The target was an HxlR-type helix-turn-helix domain protein, and the binder was a nanobody.

Target sequence: MPNLTLVAPAEDEVRLVVRPGKWTLTVVMLLRGETQRFNELRRQAKGISQKTLTTTLRELERDGFVSRTMYATIPPRVDYELTPLGREFLALADSWRGFAAQNRRQIESARRHYDQSGGETAVRLVHP

Starting nanobody: EVQLVESGGGLVQPGGSLTLSCAASGFTVSGYIMAWYRQAPGKKRELVAGVDLADFTHYMDSVKGRFTISRDNAKNSVYLQMNSLRAEDTAVYYCAAVDDDDLGKEYWGQGTLVTVSS

In silico complex, binder last:
């Protein structure tokens, strides 16, 4: 067997990956206009569980898209809002929705074709 | 009916530890901001620690690293672990539950006394 040495990647080899989860774009869009509280977000994101919203908000905060502020008032309050970077991400979320809306018919047609073929694509032989 | 019942207060020497408990009935602690406040004689009530619906925790500066808030959904309870206690921690400690909503309801316990003294 070859001698395998574990080498840490150089800094320029580490790629940052931002992968939106199922609810990521929805939550970012709900924060467009104003700060929101947890239960306000949960009510507007119909069907989301508390665990999923918690995970989604943690990931957004970790990526620097969302900040939360706990006010030491009586009673306490926690507000969520987009950061400036999060508002740039919101613009991408808007573009994502626009792409889907503009291409809905084409996407649906492709899906029907795929589903009717059982997920198999016709093989094409290409000759030079 | 909604109730918050604090327990675990008492007399402790400086440097000692106490665990405060807050048992909730009539609502589920996971759905609320849960917080501990304290009030020393002649002082305003102040936030000590809180945990929100996303399980993020918050602490006042003077207790960071010494106190830990936790929530146990199975027991429907919230705890405050207090370590390295100092005389300035002497106060009545109150458990609070706040509905994290614009129309939010708030519930308070009656308090438990913590005395840090030789």
């Amino acid at each position: 067997m070859p001698n395998l040495t574990l080498v840490a990647p150089a800094e320029d080899e580490v790629r940052l990956v931002v992968r939106p989860g199922k609810w990521t774009l929805t939550v970012v869009m709900l924060l467009r206009g104003e700060t929101q509280r947890f239960n306000e977000l949960r009510r507007q994101a119909k069907g989301i569980s508390q665990k999923t919203l918690t995970t989604t908000l943690r990931e957004l905060e970790r990526d620097g898209f969302v900040s939360r502020t706990m006010y030491a008032t009586i009673p306490p309050r926690v507000d969520y809002e987009l950061t400036p970077l999060g508002r740039e991400f919101l613009a991408l979320a808007d573009s994502w929705r626009g792409f889907a809306a503009q291409n809905r018919r084409q996407i649906e047609s492709a899906r029907r074709h795929y589903d009717q073929s059982g997920g198999e694509t016709a093989v094409r032989l290409v000759h030079p | 009916e909604v109730q918050l019942v604090e327990s675990g207060g008492g007399l402790v020497q400086p440097g000692g530890s106490l665990t405060l408990s807050c048992a909730a009935s009539g609502f589920t602690v996971s759905g609320y901001i849960m917080a501990w406040y304290r009030q020393a004689p002649g002082k305003k009530r102040e936030l000590v620690a809180g945990v929100d619906l996303a399980d993020f925790t918050h602490y006042m500066d003077s207790v960071k690293g010494r106190f830990t808030i936790s929530r146990d959904n199975a027991k429907n309870s919230v705890y405050l672990q207090m370590n390295s206690l100092r005389a300035e921690d002497t106060a009545v400690y109150y458990c609070a539950a706040v509905d994290d909503d614009d129309l939010g309801k708030e519930y308070w316990g009656q308090g438990t006394l913590v005395t840090v003294s030789s």

The site on the target spanned helices (Phe38 to Glu61), strands (Arg68 to Tyr80, with the loop between them) and the loop residue Arg37. All structures and outcomes here were computed, with no affinity measurements behind them. Nanobody residues are numbered sequentially, without an antibody scheme. Each mutant was built on and compared with the baseline, the best design up to that point.

## Mutant 1: D101L, D102P

Two CDR3 aspartates became leucine and proline; neither had assignable contacts, since the starting nanobody could not be placed reliably. The mutant far outperformed it in silico and became the baseline. Leu101 packed against the target's Asn39, Glu40 and Arg43, its backbone hydrogen-bonding to Arg37, while Pro102 rested on target Arg37 and Glu40. Shedding negative charge near Glu40 and stiffening the loop may both have helped.

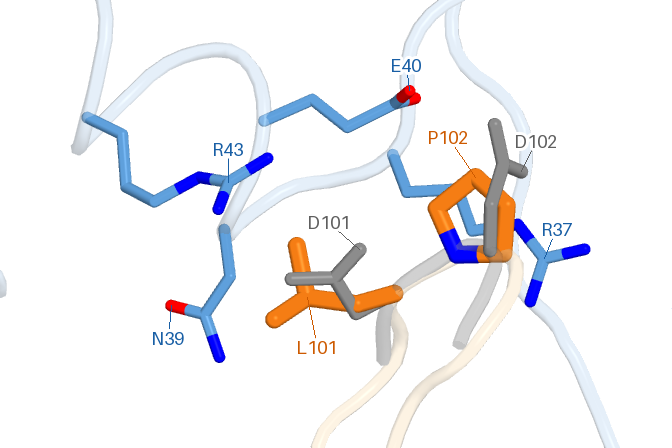
D101L and D102P, with old side chains gray, new ones orange, and target Arg37, Asn39, Glu40 and Arg43 blue. Only one of the repeated predictions is pictured each time, with dashes for its possible hydrogen bonds; only those that persist from model to model count as bonds in the text.

## Mutant 2: A54W

Tryptophan replaced CDR2's Ala54, whose backbone hydrogen-bonded to target Arg58. This underperformed badly in silico, and no reliable pose emerged. There was probably no room for an indole.

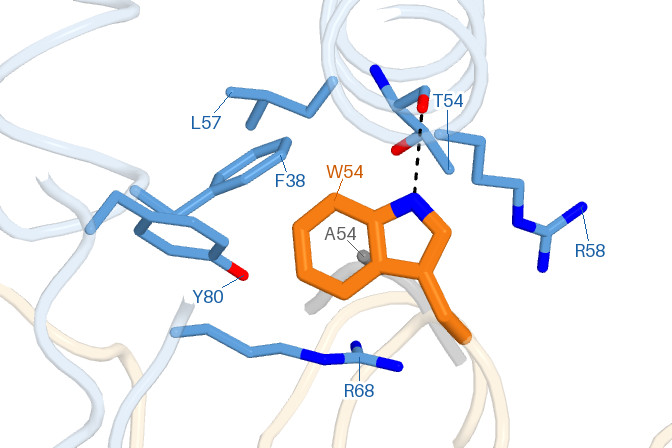
A54W among target Phe38, Thr54, Leu57, Arg58, Arg68 and Tyr80.

## Mutant 3: S30E, E106F

CDR1's Ser30 had a backbone hydrogen bond to target Gln50, and CDR3's Glu106 lay against target Pro75. The mutant roughly matched the baseline in silico and was not kept. Glu30 preserved the bond, which needed no particular side chain, and Phe106 added target Ile74 without evident benefit.

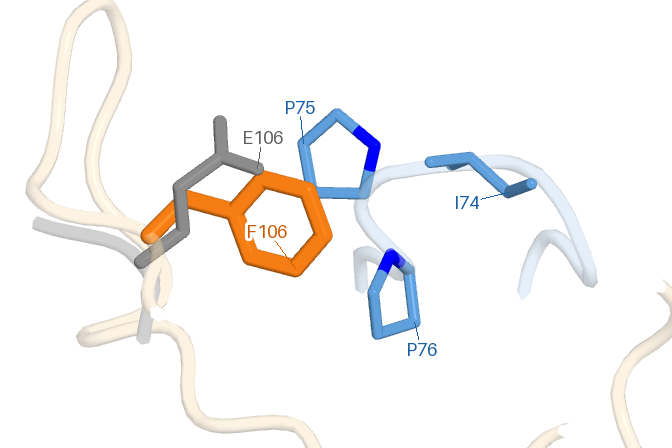
E106F beside target Ile74, Pro75 and Pro76.

## Mutant 4: G104P

Gly104 in CDR3 had no consistent partner on the target. Proline outperformed it in silico and was carried forward. The ring only grazed target Pro75, so the gain more likely came from restraining the loop.

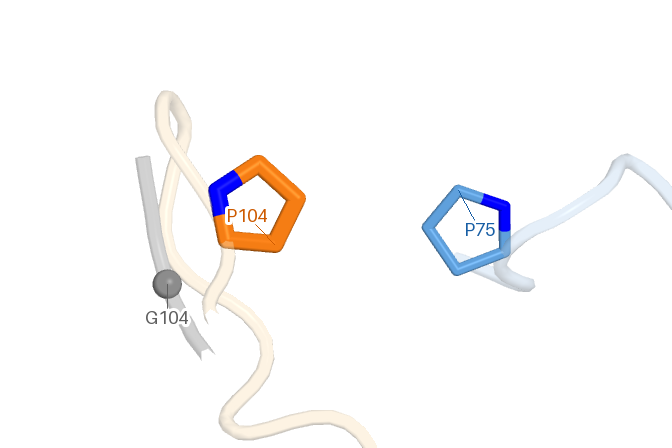
G104P near target Pro75.

## Mutant 5: H58Y, L101D

CDR2's His58 hydrogen-bonded to target Arg68 and touched Met70; Leu101 lay across target Asn39, Glu40 and Arg43. In silico the result was about even, and the baseline stood. Tyr58 added packing on target Arg68 and Val78, and Asp101 traded its packing for a salt bridge to target Arg43. Binder Asp52 lost its bridge to Arg68. Gains and losses may have cancelled.

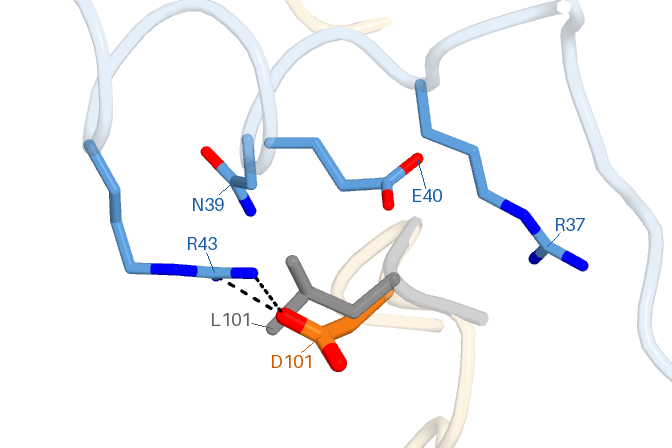
L101D with target Arg37, Asn39, Glu40 and Arg43.

## Mutant 6: S30G, L101D

The same Leu101 swap came with glycine at Ser30, the backbone partner of target Gln50. This pair underperformed in silico. Gly30 kept the bond, and Asp101 again bridged to target Arg43. The charge pair perhaps failed to replace leucine's packing, though a looser CDR1 could also have contributed.

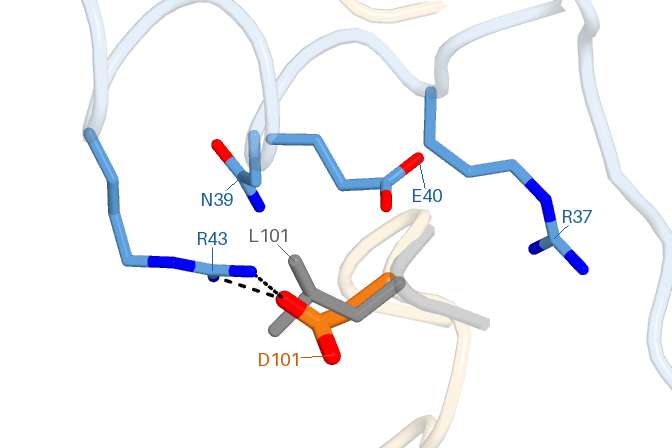
L101D facing target Arg37, Asn39, Glu40 and Arg43.

## Mutant 7: G31T, D55W

Gly31 in CDR1 brushed target Asn39 and Gln50, as Asp55 in CDR2 did target Arg58. The mutant underperformed in silico. Thr31 gained nothing, while Trp55 settled on target Thr54 and binder Ala54 lost its contact there. That displacement, or removing an acid near Arg58, may have been the cost.

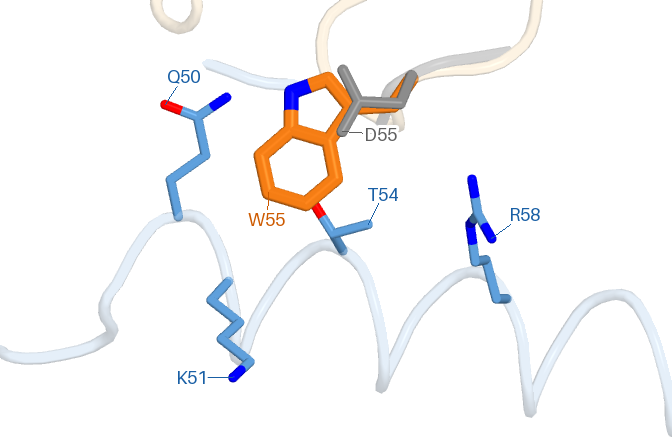
D55W with target Gln50, Lys51, Thr54 and Arg58.

## Mutant 8: F56Y, H58Y

In CDR2, Phe56 lay against target Arg58 and Arg68, and His58 met target Arg68 and Met70. The two tyrosines outperformed the baseline in silico, and both were kept. Tyr56 retained the packing and hydrogen-bonded to target Glu61; Tyr58 held the Arg68 bond and reached target Val78. Together these apparently outweighed losing binder Asp52's salt bridge to Arg68.

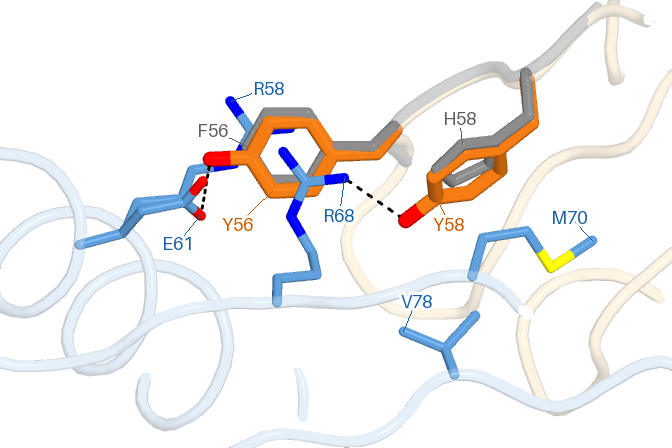
F56Y and H58Y against target Arg58, Glu61, Arg68, Met70 and Val78.

## Mutant 9: I33Y, L53D

CDR1's Ile33 rested on target Pro76 and Arg77, while CDR2's Leu53 covered target Phe38 and made a backbone bond to Gln50. In silico the mutant underperformed severely, with no dependable placement. Crowding by tyrosine or a charge against Phe38 could each have been responsible.

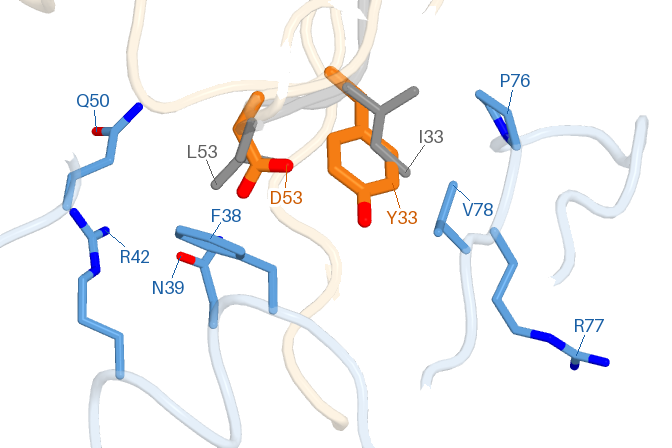
L53D and I33Y near target Phe38, Gln50, Pro76 and Arg77.

## Mutant 10: L53F, L101E

These swaps replaced the leucine on target Phe38 and the one on target Asn39 and Glu40. The result underperformed by a wide margin in silico and could not be positioned confidently. Phenylalanine may have been too bulky, or the new glutamate repelled by Glu40.

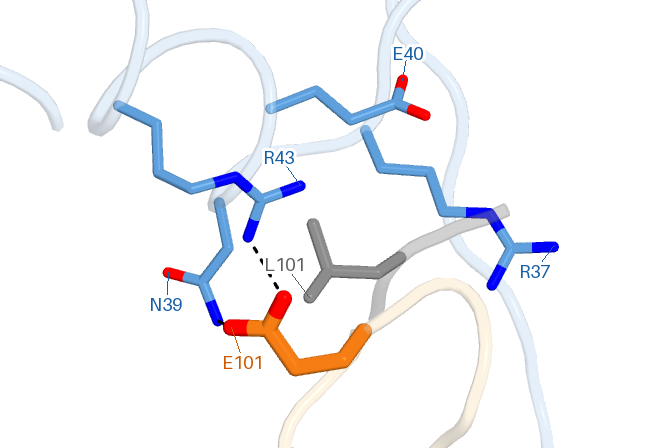
L101E beside target Arg37, Asn39, Glu40 and Arg43.

## Mutant 11: D100T, P104F

CDR3's Asp100 leaned on target Arg37 and hydrogen-bonded to the Val78 backbone; Pro104 skimmed target Pro75. Replacing both gave a mutant that greatly underperformed in silico. With no trustworthy pose, a lost bond and a slackened loop remained only plausible explanations.

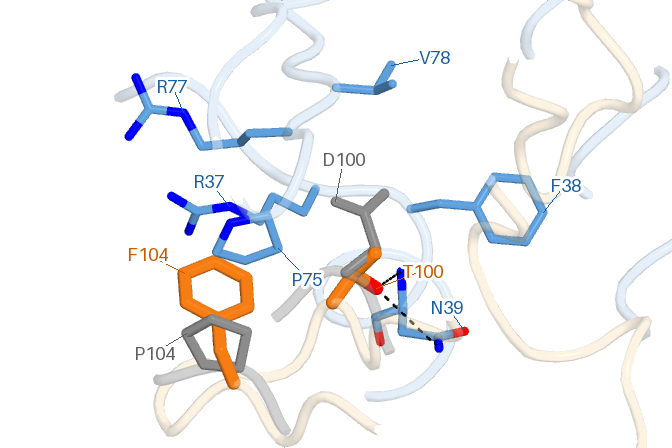
D100T and P104F near target Arg37, Pro75 and Val78.

## Mutant 12: S30R, Y58A

Ser30 held target Gln50 through its backbone, while Tyr58 bonded to target Arg68 and covered Met70 and Val78. The mutant underperformed heavily in silico. Arg30 kept its bond, but Ala58 scarcely reached Met70. New contacts elsewhere, including binder Asp52's restored salt bridge, seemingly could not replace the ring.

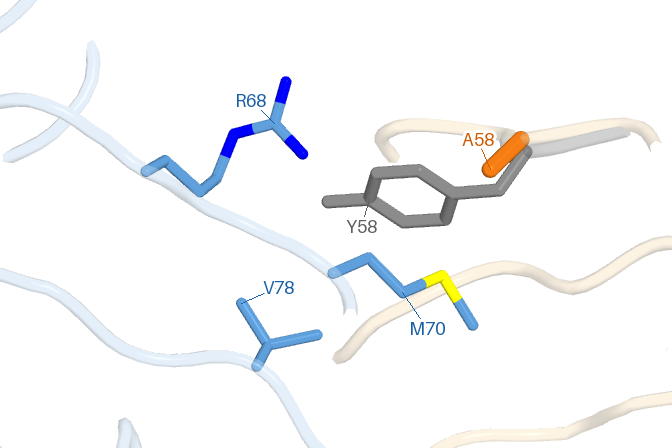
Y58A with target Arg68, Met70 and Val78.

## Mutant 13: P102G

Pro102 sat against target Glu40. Glycine far underperformed it in silico and only brushed target Arg37. Binder Asp100 gained contact with target Asn39, but binder Asp99 lost its backbone bond there, and Ile33 left target Pro76 and Arg77. Such spreading changes suggested that the proline organized CDR3.

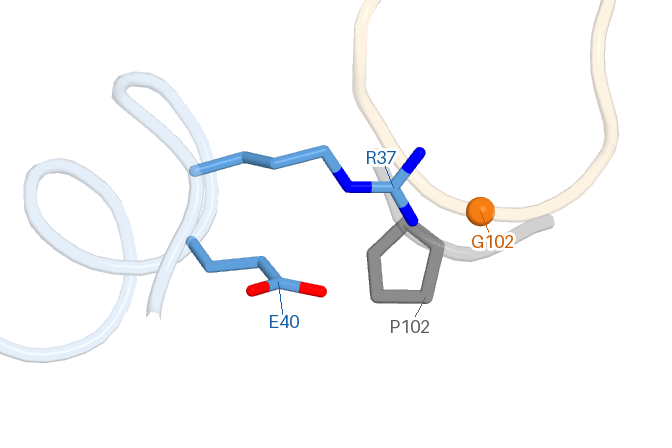
P102G beside target Arg37 and Glu40.

## Mutant 14: D100Y

Asp100, the partner of target Arg37 and the Val78 backbone, became tyrosine. In silico this underperformed markedly. Tyr100 packed on target Arg37, Pro76 and Arg77 and bonded to the Pro75 and Pro76 backbones. However, binder Asp99 and Leu101 lost their backbone bonds and Pro102 its packing, so the ring probably pushed its neighbours out of place.

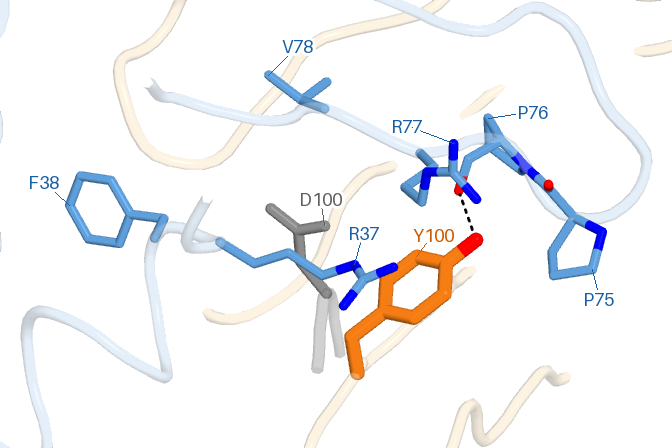
D100Y among target Arg37, Pro75, Pro76, Arg77 and Val78.

## Mutant 15: G31S, Y58A

Gly31 lightly touched target Asn39 and Gln50, and Tyr58 engaged target Arg68, Met70 and Val78. The pair underperformed badly in silico. Ser31 touched as lightly as glycine, Ala58 barely met Met70, and binder Asp52 regained its bridge. Mutant 12 shared Y58A, making the missing ring the likeliest cause.

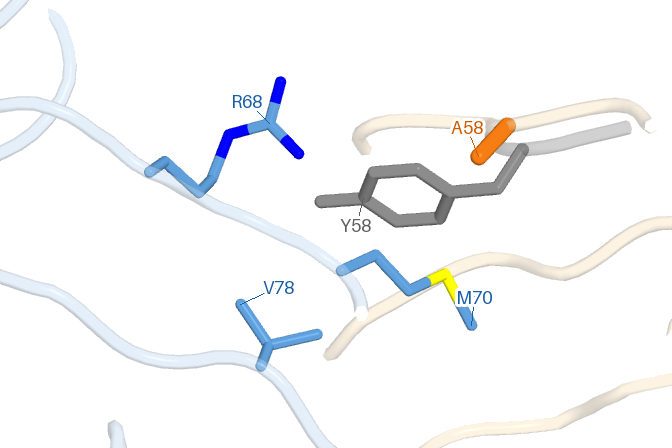
Y58A opposite target Arg68, Met70 and Val78.

## Mutant 16: Y58I, P102R

Isoleucine replaced the tyrosine on target Arg68, Met70 and Val78, and arginine the proline on target Glu40. The mutant far underperformed in silico. Ile58 retained only Met70, while Arg102 formed salt bridges with target Glu34 and Glu40 and bonded to the Thr35 backbone. Complementary charge apparently did not make up for what was removed.

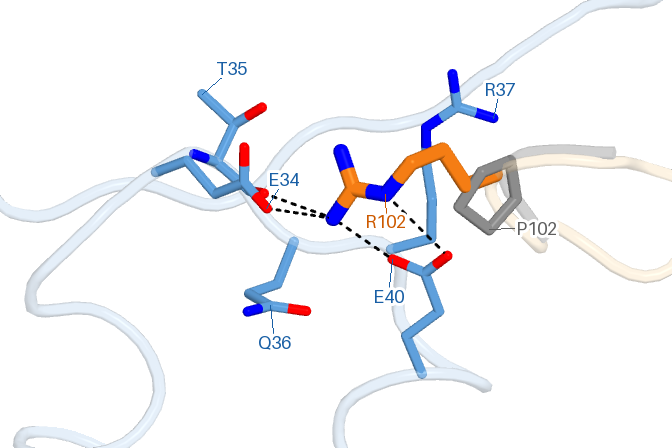
P102R near target Glu34, Thr35 and Glu40.

## Mutant 17: D100F

Phenylalanine took Asp100's place beside target Arg37 and Val78. It underperformed drastically in silico, leaving no credible pose. Its side chain could not hydrogen-bond and, like tyrosine, was probably too large.

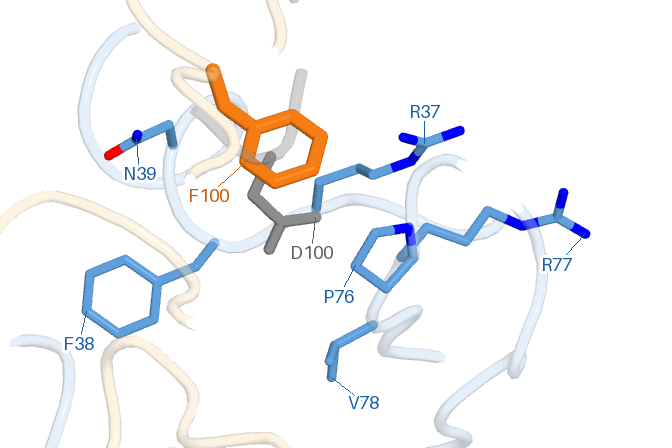
D100F laid onto the earlier design's pose, near target Arg37, Phe38, Arg77 and Val78.

## What the predictions favored

Mutant 8 was best overall. Carrying F56Y, H58Y, D101L, D102P and G104P, it far outperformed the start in silico and had a confidently predicted interface.

Final nanobody: EVQLVESGGGLVQPGGSLTLSCAASGFTVSGYIMAWYRQAPGKKRELVAGVDLADYTYYMDSVKGRFTISRDNAKNSVYLQMNSLRAEDTAVYYCAAVDDLPLPKEYWGQGTLVTVSS

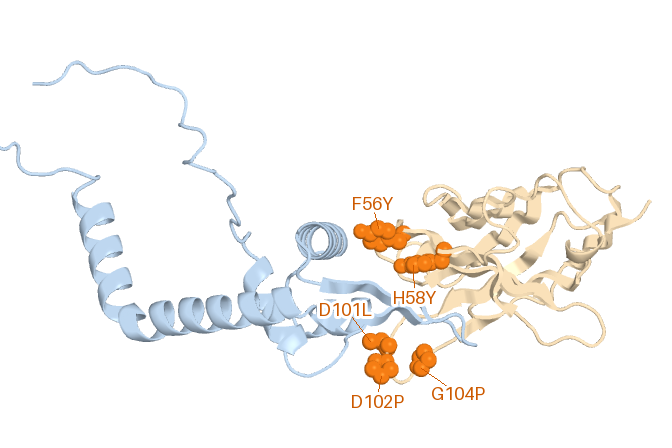
The final complex, with the target pale blue, the binder pale orange and side chains differing from the start as orange spheres.

In CDR3, the predictions favored aspartate at 100, leucine at 101 and prolines at 102 and 104, probably as a stiff loop presenting its backbone to target Arg37 and Asn39. In CDR2, they favored compact Leu53 and Ala54 against target Phe38, and tyrosines at 56 and 58 that combined packing with hydrogen bonds to target Glu61 and Arg68. Binder Ile33 and the unvaried Tyr37, Arg45, Leu47, Val98 and Trp108 covered the largely nonpolar target stretch from Met70 to Arg77.

The predictions disfavored large rings at binder positions 54 and 100 and glycine at 102. With less certainty, because those swaps came in pairs, they also disfavored losing the ring at 58, replacing Leu53 or putting an acid at 101. Preserving packing and backbone hydrogen bonds appeared to matter more than adding salt bridges.